# Mutating a minibinder against a Moorella thermoacetica HD-GYP domain

The binder covered a surface of helices and loops on an HD-GYP domain-containing protein from Moorella thermoacetica, where hydrophobic patches lay among charged and histidine side chains.

Target sequence: MTIELLRRLAWQRQQLQRNLQLTTAALLEALQVRDQYTGWHSRQVAIYARRIAASLGLSPYHQECLYLAGLLHDIGKIGVDDACLNKPGLLTPEEWQNVRRHPGLGYKIIRKVTSREEVIARAVLYHHERYDGRGYPRGLKGTSIPLEARILSVADCFDAMTTDRVYRPALSPAEAVKELMRCAGSQFDPGIVEVFYRILAADGLIQNPEEG

Starting binder, 94 residues: MSEEEIAELAREILERMAELAERYLRGEEISEEEREELDELLEKLKEADPDELLQAAFLGFMRGYGDGANFIMSILAKHLPPEALIDFRRFIAS

Predicted complex (target, then binder):
């Protein structure tokens, strides 16, 4: 294999990554037109997911995949009827099933954007799976859940707890990470929670890591 | 009620919601008495500190959701404002 062939392959991968970044920015912009909160949430999740990936020693390329997966994890929401999303009461069983299919819609959209970067699409598809197997869409358990989805799950829930909402103020980072720790082994991968705890401690957002 | 007592009540509510969700997912019947007990705890917290009720409900929803999310929402619905239920649904739909 010649040096020229290797350079050509590297350039091609870099262009595919750049095109993915541009397409991701366009899709996020379209989603933000519909729901302004989604834009801030997705950016925060992307930042946290990339940092967890870095602390796990994943390659810079893989870290960027996690960043993009974070930006796109809510993209399936674009296919949800506004009337269903904004319904003031409970959903019917049929409406509930339609809402639970949106990770699959996100997967399909992302596969059109990046047919070769399956890791991003799988992370989005499975980011509502629970470590204990009580999640959706497949009920995957433990390490059967893709690592990237287990990372997104922690980042997503932490941002949801630490972001102000119309009906409730944000939890502090310390309060949010205590909840992550209580759910480690059930909802969340305990190894990922531990890594994230250490990231927040190093940033000075929480105390030194807890024993045990 | 003291801040410490409010925090303890919130923790009890979180634990109960998680337990009921797990049993529901296993196909176990949840008695009307058990639902009423949780309703009483939720109302007690609502009277003591409505902001803490909203925090506990959100955390309970997050801890117990998955295949049981609609079940948990059916318990919480009469205690929460519509915007909280809408927000919970948006979180599920992502």
């Amino acid at each position: 294999m010649t040096i020229e062939l290797l350079r050509r392959l590297a350039w091609q991968r870099q262009q595919l990554q750049r095109n993915l970044q541009l397409t991701t920015a366009a899709l996020l912009e379209a989603l933000q037109v519909r729901d302004q909160y989604t834009g801030w949430h997705s950016r925060q999740v992307a930042i946290y997911a990339r940092r967890i990936a870095a602390s796990l020693g994943l390659s810079p390329y893989h870290q960027e995949c996690l960043y993009l997966a974070g930006l796109l994890h809510d993209i399936g929401k674009i296919g949800v009827d506004d009337a269903c999303l904004n319904k003031p009461g409970l959903l019917t069983p049929e409406e509930w099933q339609n809402v639970r299919r949106h990770p699959g819609l996100g997967y399909k959209i992302i596969r059109k954007v990046t047919s070769r970067e399956e890791v991003i699409a799988r992370a989005v598809l499975y980011h509502h799976e629970r470590y204990d197997g009580r999640g959706y869409p497949r009920g995957l358990k433990g390490t059967s859940i893709p690592l990237e989805a287990r990372i997104l799950s922690v980042a997503d829930c932490f941002d949801a707890m630490t972001t102000d909402r119309v009906y409730r103020p944000a939890l502090s980072p310390a309060e949010a990470v205590k909840e992550l720790m209580r759910c480690a082994g059930s909802q969340f991968d305990p190894g990922i929670v531990e890594v994230f705890y250490r990231i927040l401690a190093a940033d000075g957002l929480i105390q030194n890591p807890e024993e045990g | 009620m003291s801040e410490e007592e409010i925090a303890e009540l919130a923790r009890e509510i979180l634990e109960r919601m998680a337990e009921l969700a797990e049993r529901y997912l296993r196909g176990e019947e949840i008695s009307e008495e058990e639902r009423e007990e949780l309703d009483e705890l939720l109302e007690k917290l609502k009277e003591a500190d409505p902001d803490e009720l909203l925090q506990a409900a959100f955390l309970g929803f997050m801890r117990g959701y998955g295949d049981g999310a609609n079940f948990i929402m059916s318990i919480l619905a009469k205690h929460l404002p519509p915007e909280a239920l809408i927000d919970f649904r948006r979180f599920i739909a992502s």

All structures were predicted, and every change in binding was computed from them rather than measured. Each mutant was made from, and compared with, the best design so far, called the parent.

## 1. R63D, A84L

The verdict on R63D with A84L was severely impaired predicted binding. In helix 3, R63 had formed a salt bridge with target E179, while A84 in helix 5 had rested on target Y167. Aspartate might repel E179 and leucine might crowd the ring, but no reliable pose emerged to test either idea.

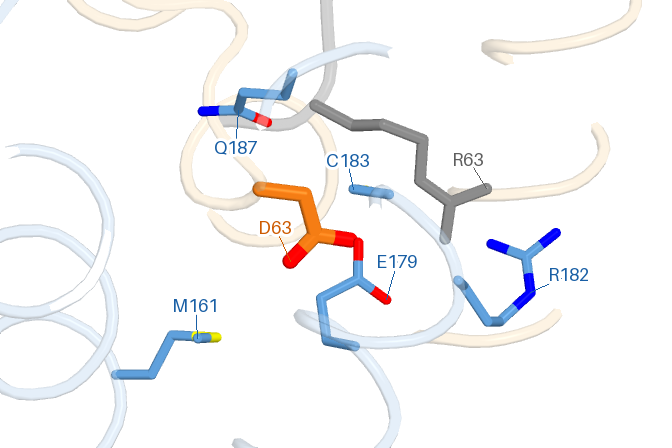
R63D on the parent's pose near target E179, R182 and C183, with the old side chain gray, the new one orange and target residues blue. Here and below, any dashes link polar atoms that lie close in one sampled model; the text follows the consensus of the predictions, so the two can differ.

## 2. M73G, I86S, R90Y

Introducing M73G, I86S and R90Y brought a steep decline in predicted binding, with no dependable pose. I86 had lain along target N86, K87 and P88, and R90 had hydrogen-bonded to target N86. Serine offers less packing surface, and glycine could have loosened helix 4, where M73 only grazed target L90.

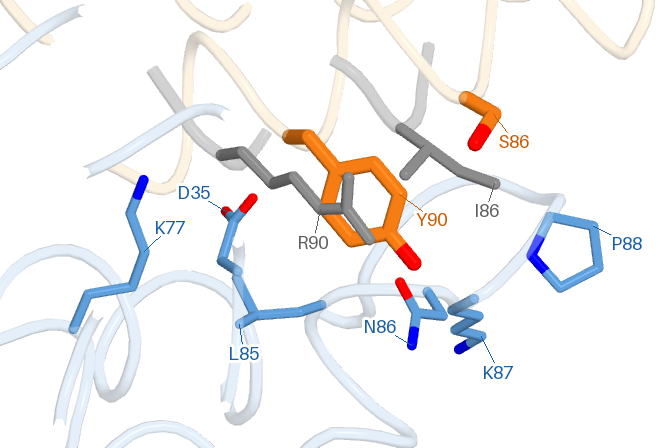
R90Y and I86S on the parent's pose, with target L85, N86, K87 and P88.

## 3. Q55F, I92E, S94N

The Q55F, I92E, S94N mutant looked like a worse binder than the parent in the model. F55 lost glutamine's hydrogen bonds to target R168 and P169. E92 gained a salt bridge with target R100, and the terminal N94 reached target H41 and K77. Placing a charge against hydrophobic target W96 and V99, where I92 had sat, may have outweighed these gains.

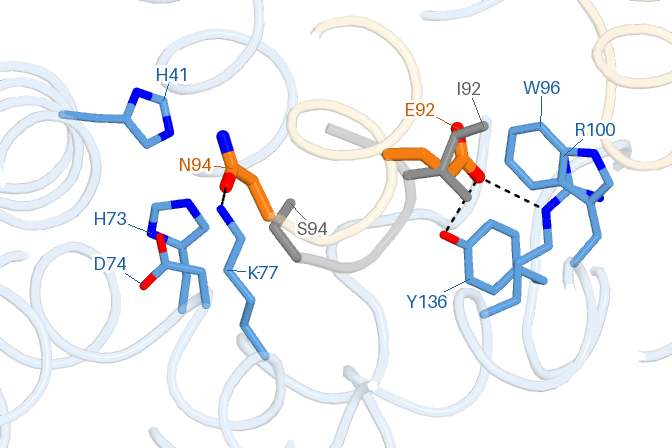
S94N and I92E, with target H41, D74, K77, W96 and R100.

## 4. L59Y, A84M

Bearing L59Y and A84M, the binder was predicted to bind less strongly, and its placement was uncertain. L59 had fitted against target M161, L171 and E179, and A84 against target Y167. Both replacements were larger, so crowding was plausible at either site.

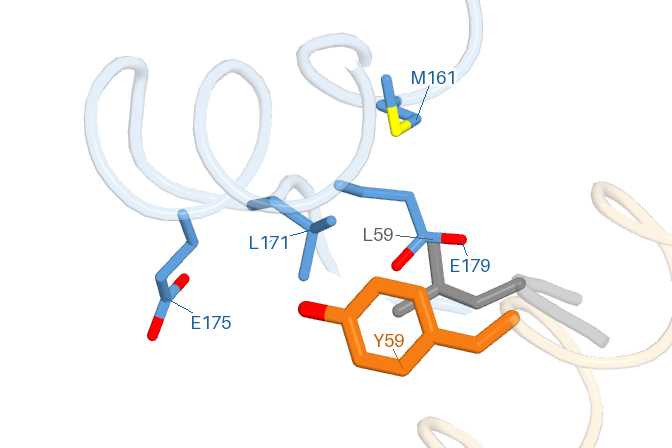
L59Y, with target M161, L171 and E179.

## 5. Y65P, A84R

For Y65P with A84R, the computed verdict was a badly impaired binder, without a trustworthy pose. Y65, in the loop after helix 3, had packed on target H128 and made a backbone hydrogen bond to target R130. Proline removes the aromatic ring and constrains the backbone, while arginine again put bulk at position 84.

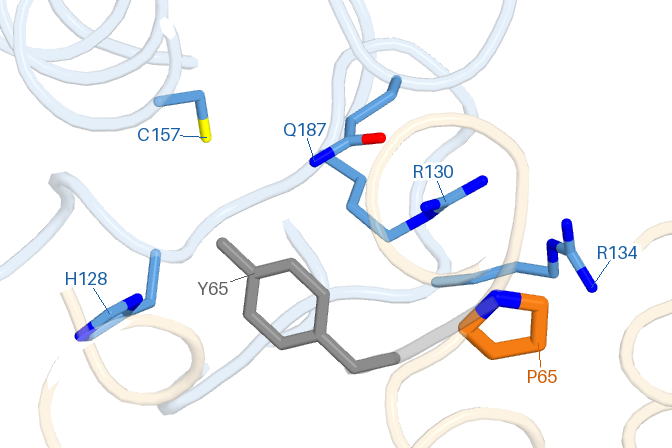
Y65P on the parent's pose, with target H128, R130 and Q187.

## 6. E15D, R89H

Introducing E15D and R89H improved predicted binding, and this mutant became the parent. H89 kept arginine's hydrogen bonds to the backbone of target K87 and G89 and its packing on target L91, but left target L85. Binder L85 gained contact with target P88. The compact histidine may have suited this loop, although D15, with no steady target contact, could have contributed indirectly.

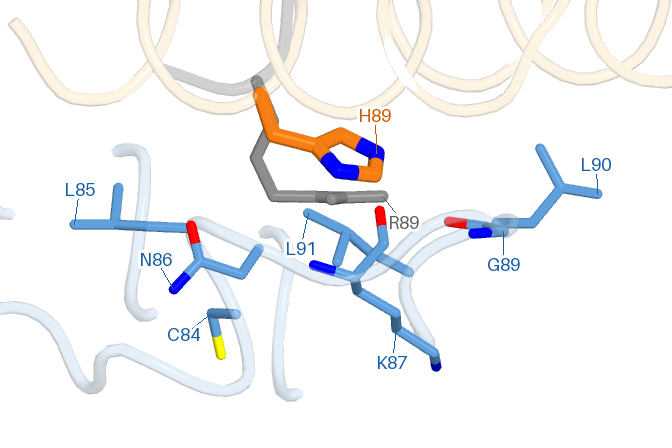
R89H, with target L85, K87, G89 and L91.

## 7. F58W, M62F, I92L

The F58W, M62F, I92L mutant looked far worse than the parent in the prediction, which gave no reliable pose. F58 had packed on target A160, M161 and R168, M62 on target C157, and I92 on target W96 and V99. All stayed hydrophobic, suggesting a problem of size or shape.

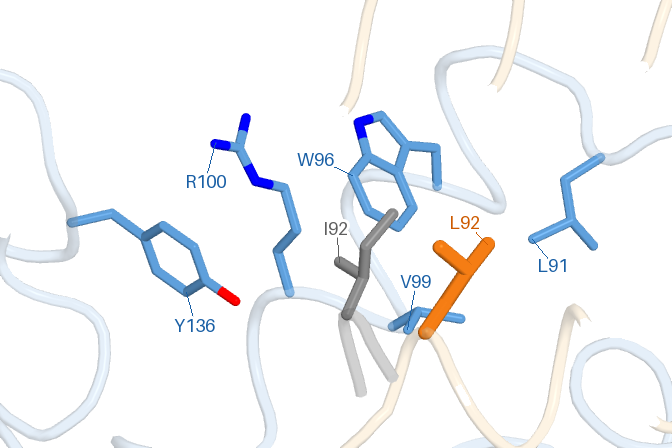
I92L, with target W96, V99 and Y136.

## 8. M62R, L85M, I92F

Bearing M62R, L85M and I92F, the binder was expected to bind far less strongly and could not be placed with confidence. Arginine brought charge to the site facing target C157, and phenylalanine added bulk at the site facing target W96. Either might have disrupted packing, as might replacing binder L85 against target P88.

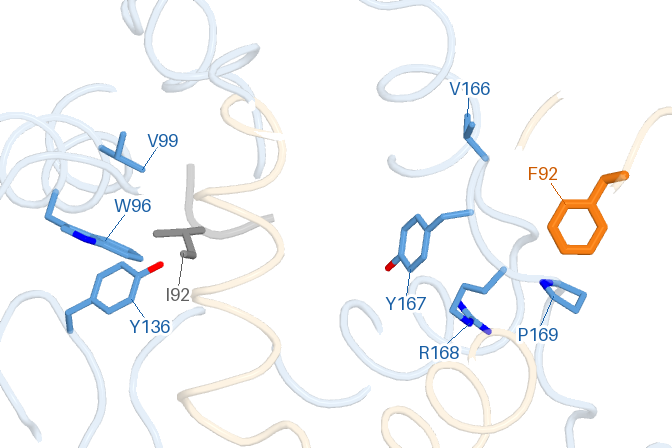
I92F on the parent's pose, with target W96, V99 and Y136.

## 9. L54G, M62F, G64W

The verdict on L54G, M62F and G64W was improved predicted binding, making this the new parent. F62 kept methionine's contact with target C157, W64 brushed target R130 and R134, and position 54 remained marginal. Binder D51 and F58 gained packing on target P169 and Y167, respectively, while salt bridges to target R134 and R100 disappeared. Added packing may have compensated, but no single mutation could be credited.

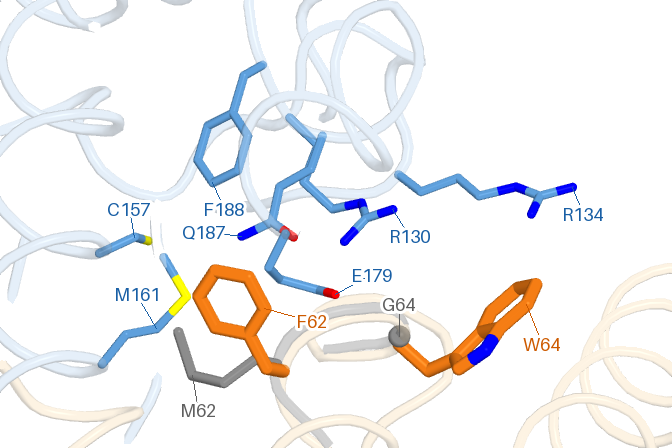
M62F and G64W, with target R130, R134, C157 and M161.

## 10. F62T, H89L, F91T

Introducing F62T, H89L and F91T caused a large decline in predicted binding and changed the pose. L89 lay against target L27, I78 and I109, T62 reached target K112, and T91 had no steady contact. Losing aromatic rings near target C157, and a side chain able to hydrogen-bond to the target K87–G89 backbone, may have unseated the binder.

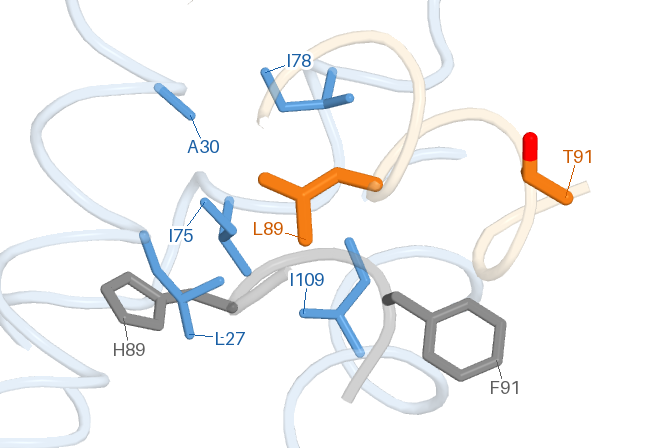
H89L and F91T, with the parent superimposed on the mutant, near target L27, I78 and I109.

## 11. G54E, D67A, H89R

The G54E, D67A, H89R mutant looked like a much worse binder in the model. E54 packed on target Y167, and A67 preserved aspartate's backbone hydrogen bond to target R134. R89 bonded more extensively than histidine to the target C84–G89 backbone, but binder L85 lost target P88 and G89, and D51 lost target P169. These contacts did not clearly explain so large a drop.

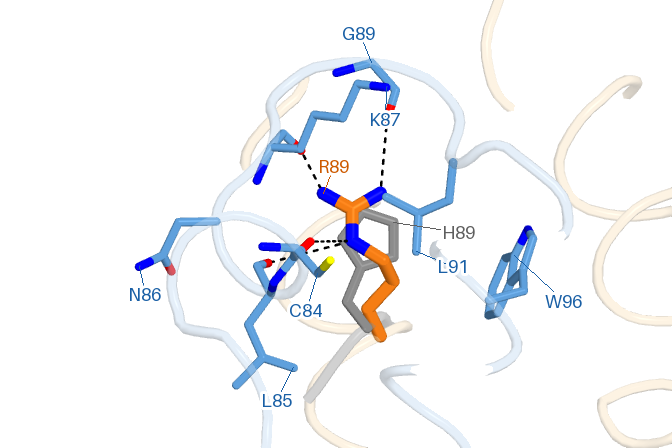
H89R, with target C84, L85, K87, G89 and W96.

## 12. R63H, G66E, P82M

Bearing R63H, G66E and P82M, the binder had much weaker predicted binding and no settled pose. Histidine, shorter and mostly neutral, was unlikely to preserve the salt bridge to target E179. The other mutations could have reshaped the backbone at G66, which bonded to target R100, and at P82, which lay on target P88.

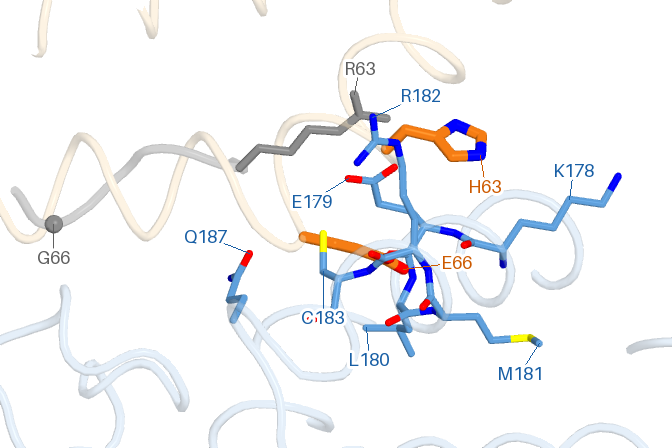
R63H and G66E on the parent's pose, with target E179, R182 and C183.

## 13. R63I, M73Q

The computed verdict on R63I with M73Q was severe impairment. I63 kept the backbone hydrogen bond to target R130 but lost the salt bridge to target E179 and the packing on target R182. Q73 retained contact with target W96 and added target L90. Binder R11 paired with E179 instead, which suggested that a substitute charge was not enough.

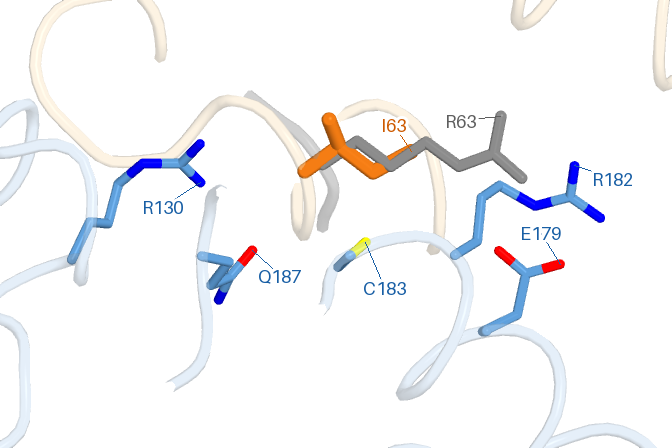
R63I, with target R130, E179 and R182.

## 14. F58I, Y65H

Introducing F58I and Y65H sharply reduced predicted binding. I58 kept target R168 but lost target A160, M161 and Y167. Where Y65 had packed on target H128, Y136 and Q187, histidine made only glancing contact, and binder F62 also left target C157. The smaller side chains probably left this region underfilled.

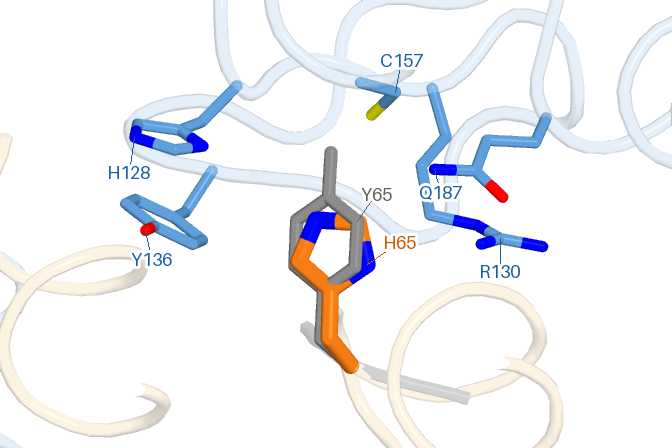
Y65H, with target H128, R130, Y136 and Q187.

## 15. F58M, I92L

The F58M, I92L mutant looked like a better binder in the model and became the parent. M58 held target M161 and R168, exchanging target A160 and Y167 for L171. L92 lost target V99 but kept target W96 and the backbone hydrogen bond to target Y136. Binder Q55 gained packing on target P169 and L171, and E22 regained its salt bridge with target R134.

Flexible methionine may have fitted where branched isoleucine had not. With both M62F and I92L now accommodated, F58W became the likeliest cause of the loss in mutant 7, although the backgrounds differed.

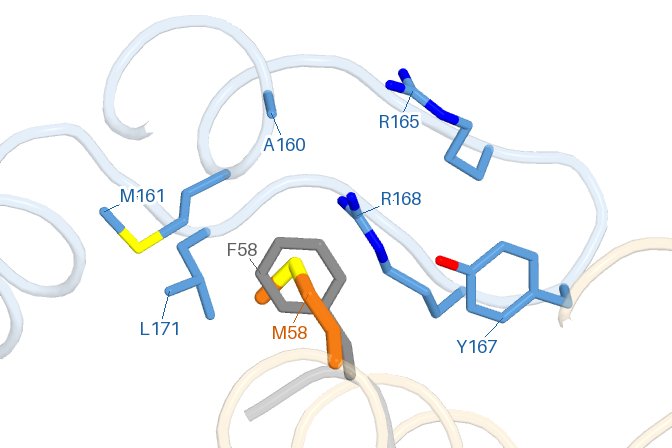
F58M, with target M161, Y167, R168 and L171.

## 16. G66A, S94Y

Bearing G66A and S94Y, the binder was predicted to bind far more weakly, with its pose unresolved. S94 had nestled against target D74 and hydrogen-bonded to target H128, perhaps leaving no room for tyrosine. Alanine might also have strained the loop where G66 bonded to target R100.

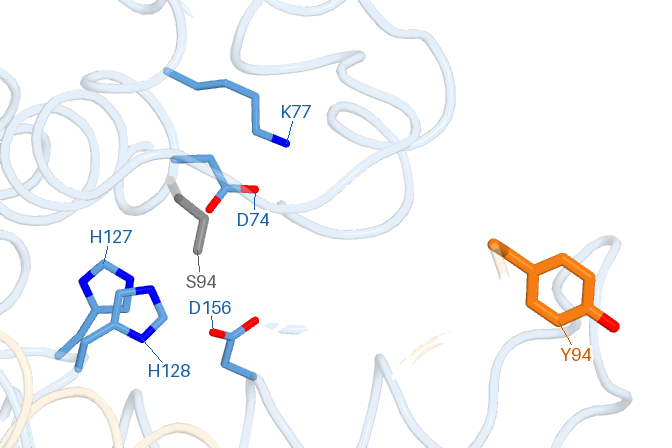
S94Y on the parent's pose, with target D74, K77 and H128.

## 17. R63F, S94A

For R63F with S94A, the predicted verdict was a greatly impaired binder, lacking a credible pose. Phenylalanine could not pair with target E179, and alanine removed the serine hydroxyl near target D74 and H128. Either polar loss could have been responsible.

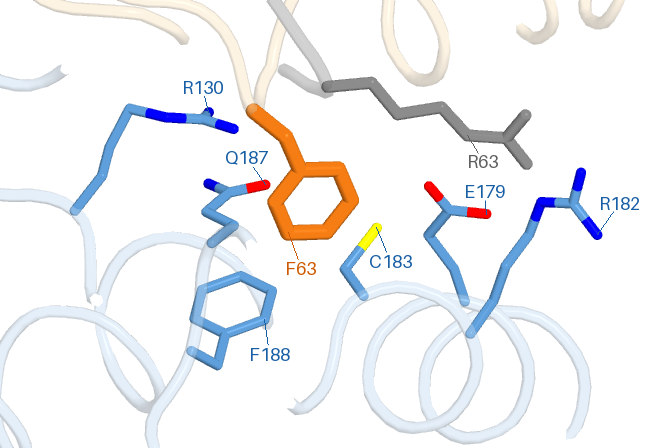
R63F on the parent's pose, with target R130, E179 and R182.

## 18. D15W, Y65R

Introducing D15W and Y65R produced a steep fall in predicted binding and no reliable pose. D15 had only skimmed target R182, whereas Y65 had packed on target H128, R130, Y136 and Q187 and bonded to the H128 backbone. Arginine would have replaced that ring with a positive charge beside target R130, plausibly the greater disturbance.

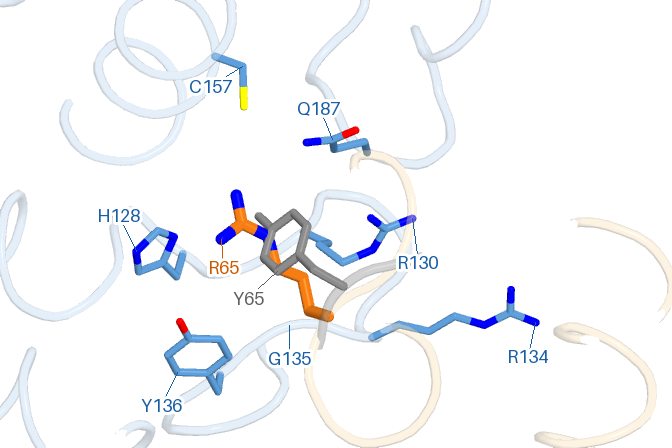
Y65R on the parent's pose, with target H128, R130, Y136 and Q187.

## What the predictions favored

Mutant 15 was the best design, carrying E15D, L54G, F58M, M62F, G64W, R89H and I92L. Its predicted binding was far better than the starting binder's, and its interface was modelled with confidence.

Final sequence: MSEEEIAELAREILDRMAELAERYLRGEEISEEEREELDELLEKLKEADPDELGQAAMLGFFRWYGDGANFIMSILAKHLPPEALIDFHRFLAS

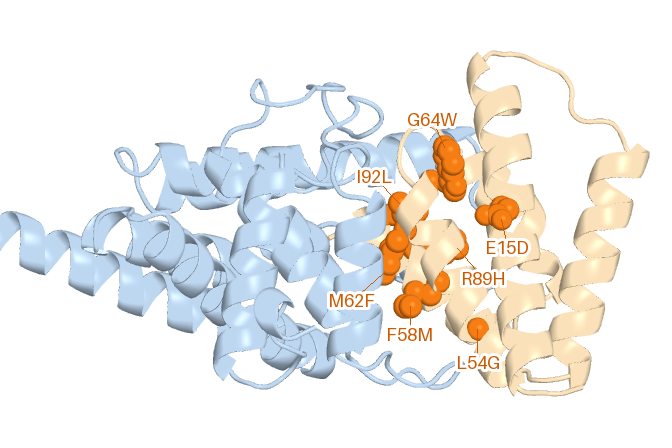
The final complex, with the target pale blue, the binder pale orange and side chains that differ from the start as orange spheres.

Helix 3, the following loop and the C-terminal segment carried most of the interface. Because mutations always came in groups, preferences at single positions remained inferences.

The predictions favored well-fitted hydrophobic side chains: methionine at binder position 58 against target M161 and L171, phenylalanine at 62 against target A160 and M161, and leucine at 92 against target W96. They also favored R63 opposite target E179, Y65 against target H128 and Y136, H89 along the target K87–G89 backbone, and a small, polar S94 beside target D74.

Changes to avoid, on these predictions, were replacing binder R63, Y65, G66 or S94, enlarging A84, and placing charge at 62 or 92. Extra hydrogen bonds and salt bridges did not by themselves improve predicted binding.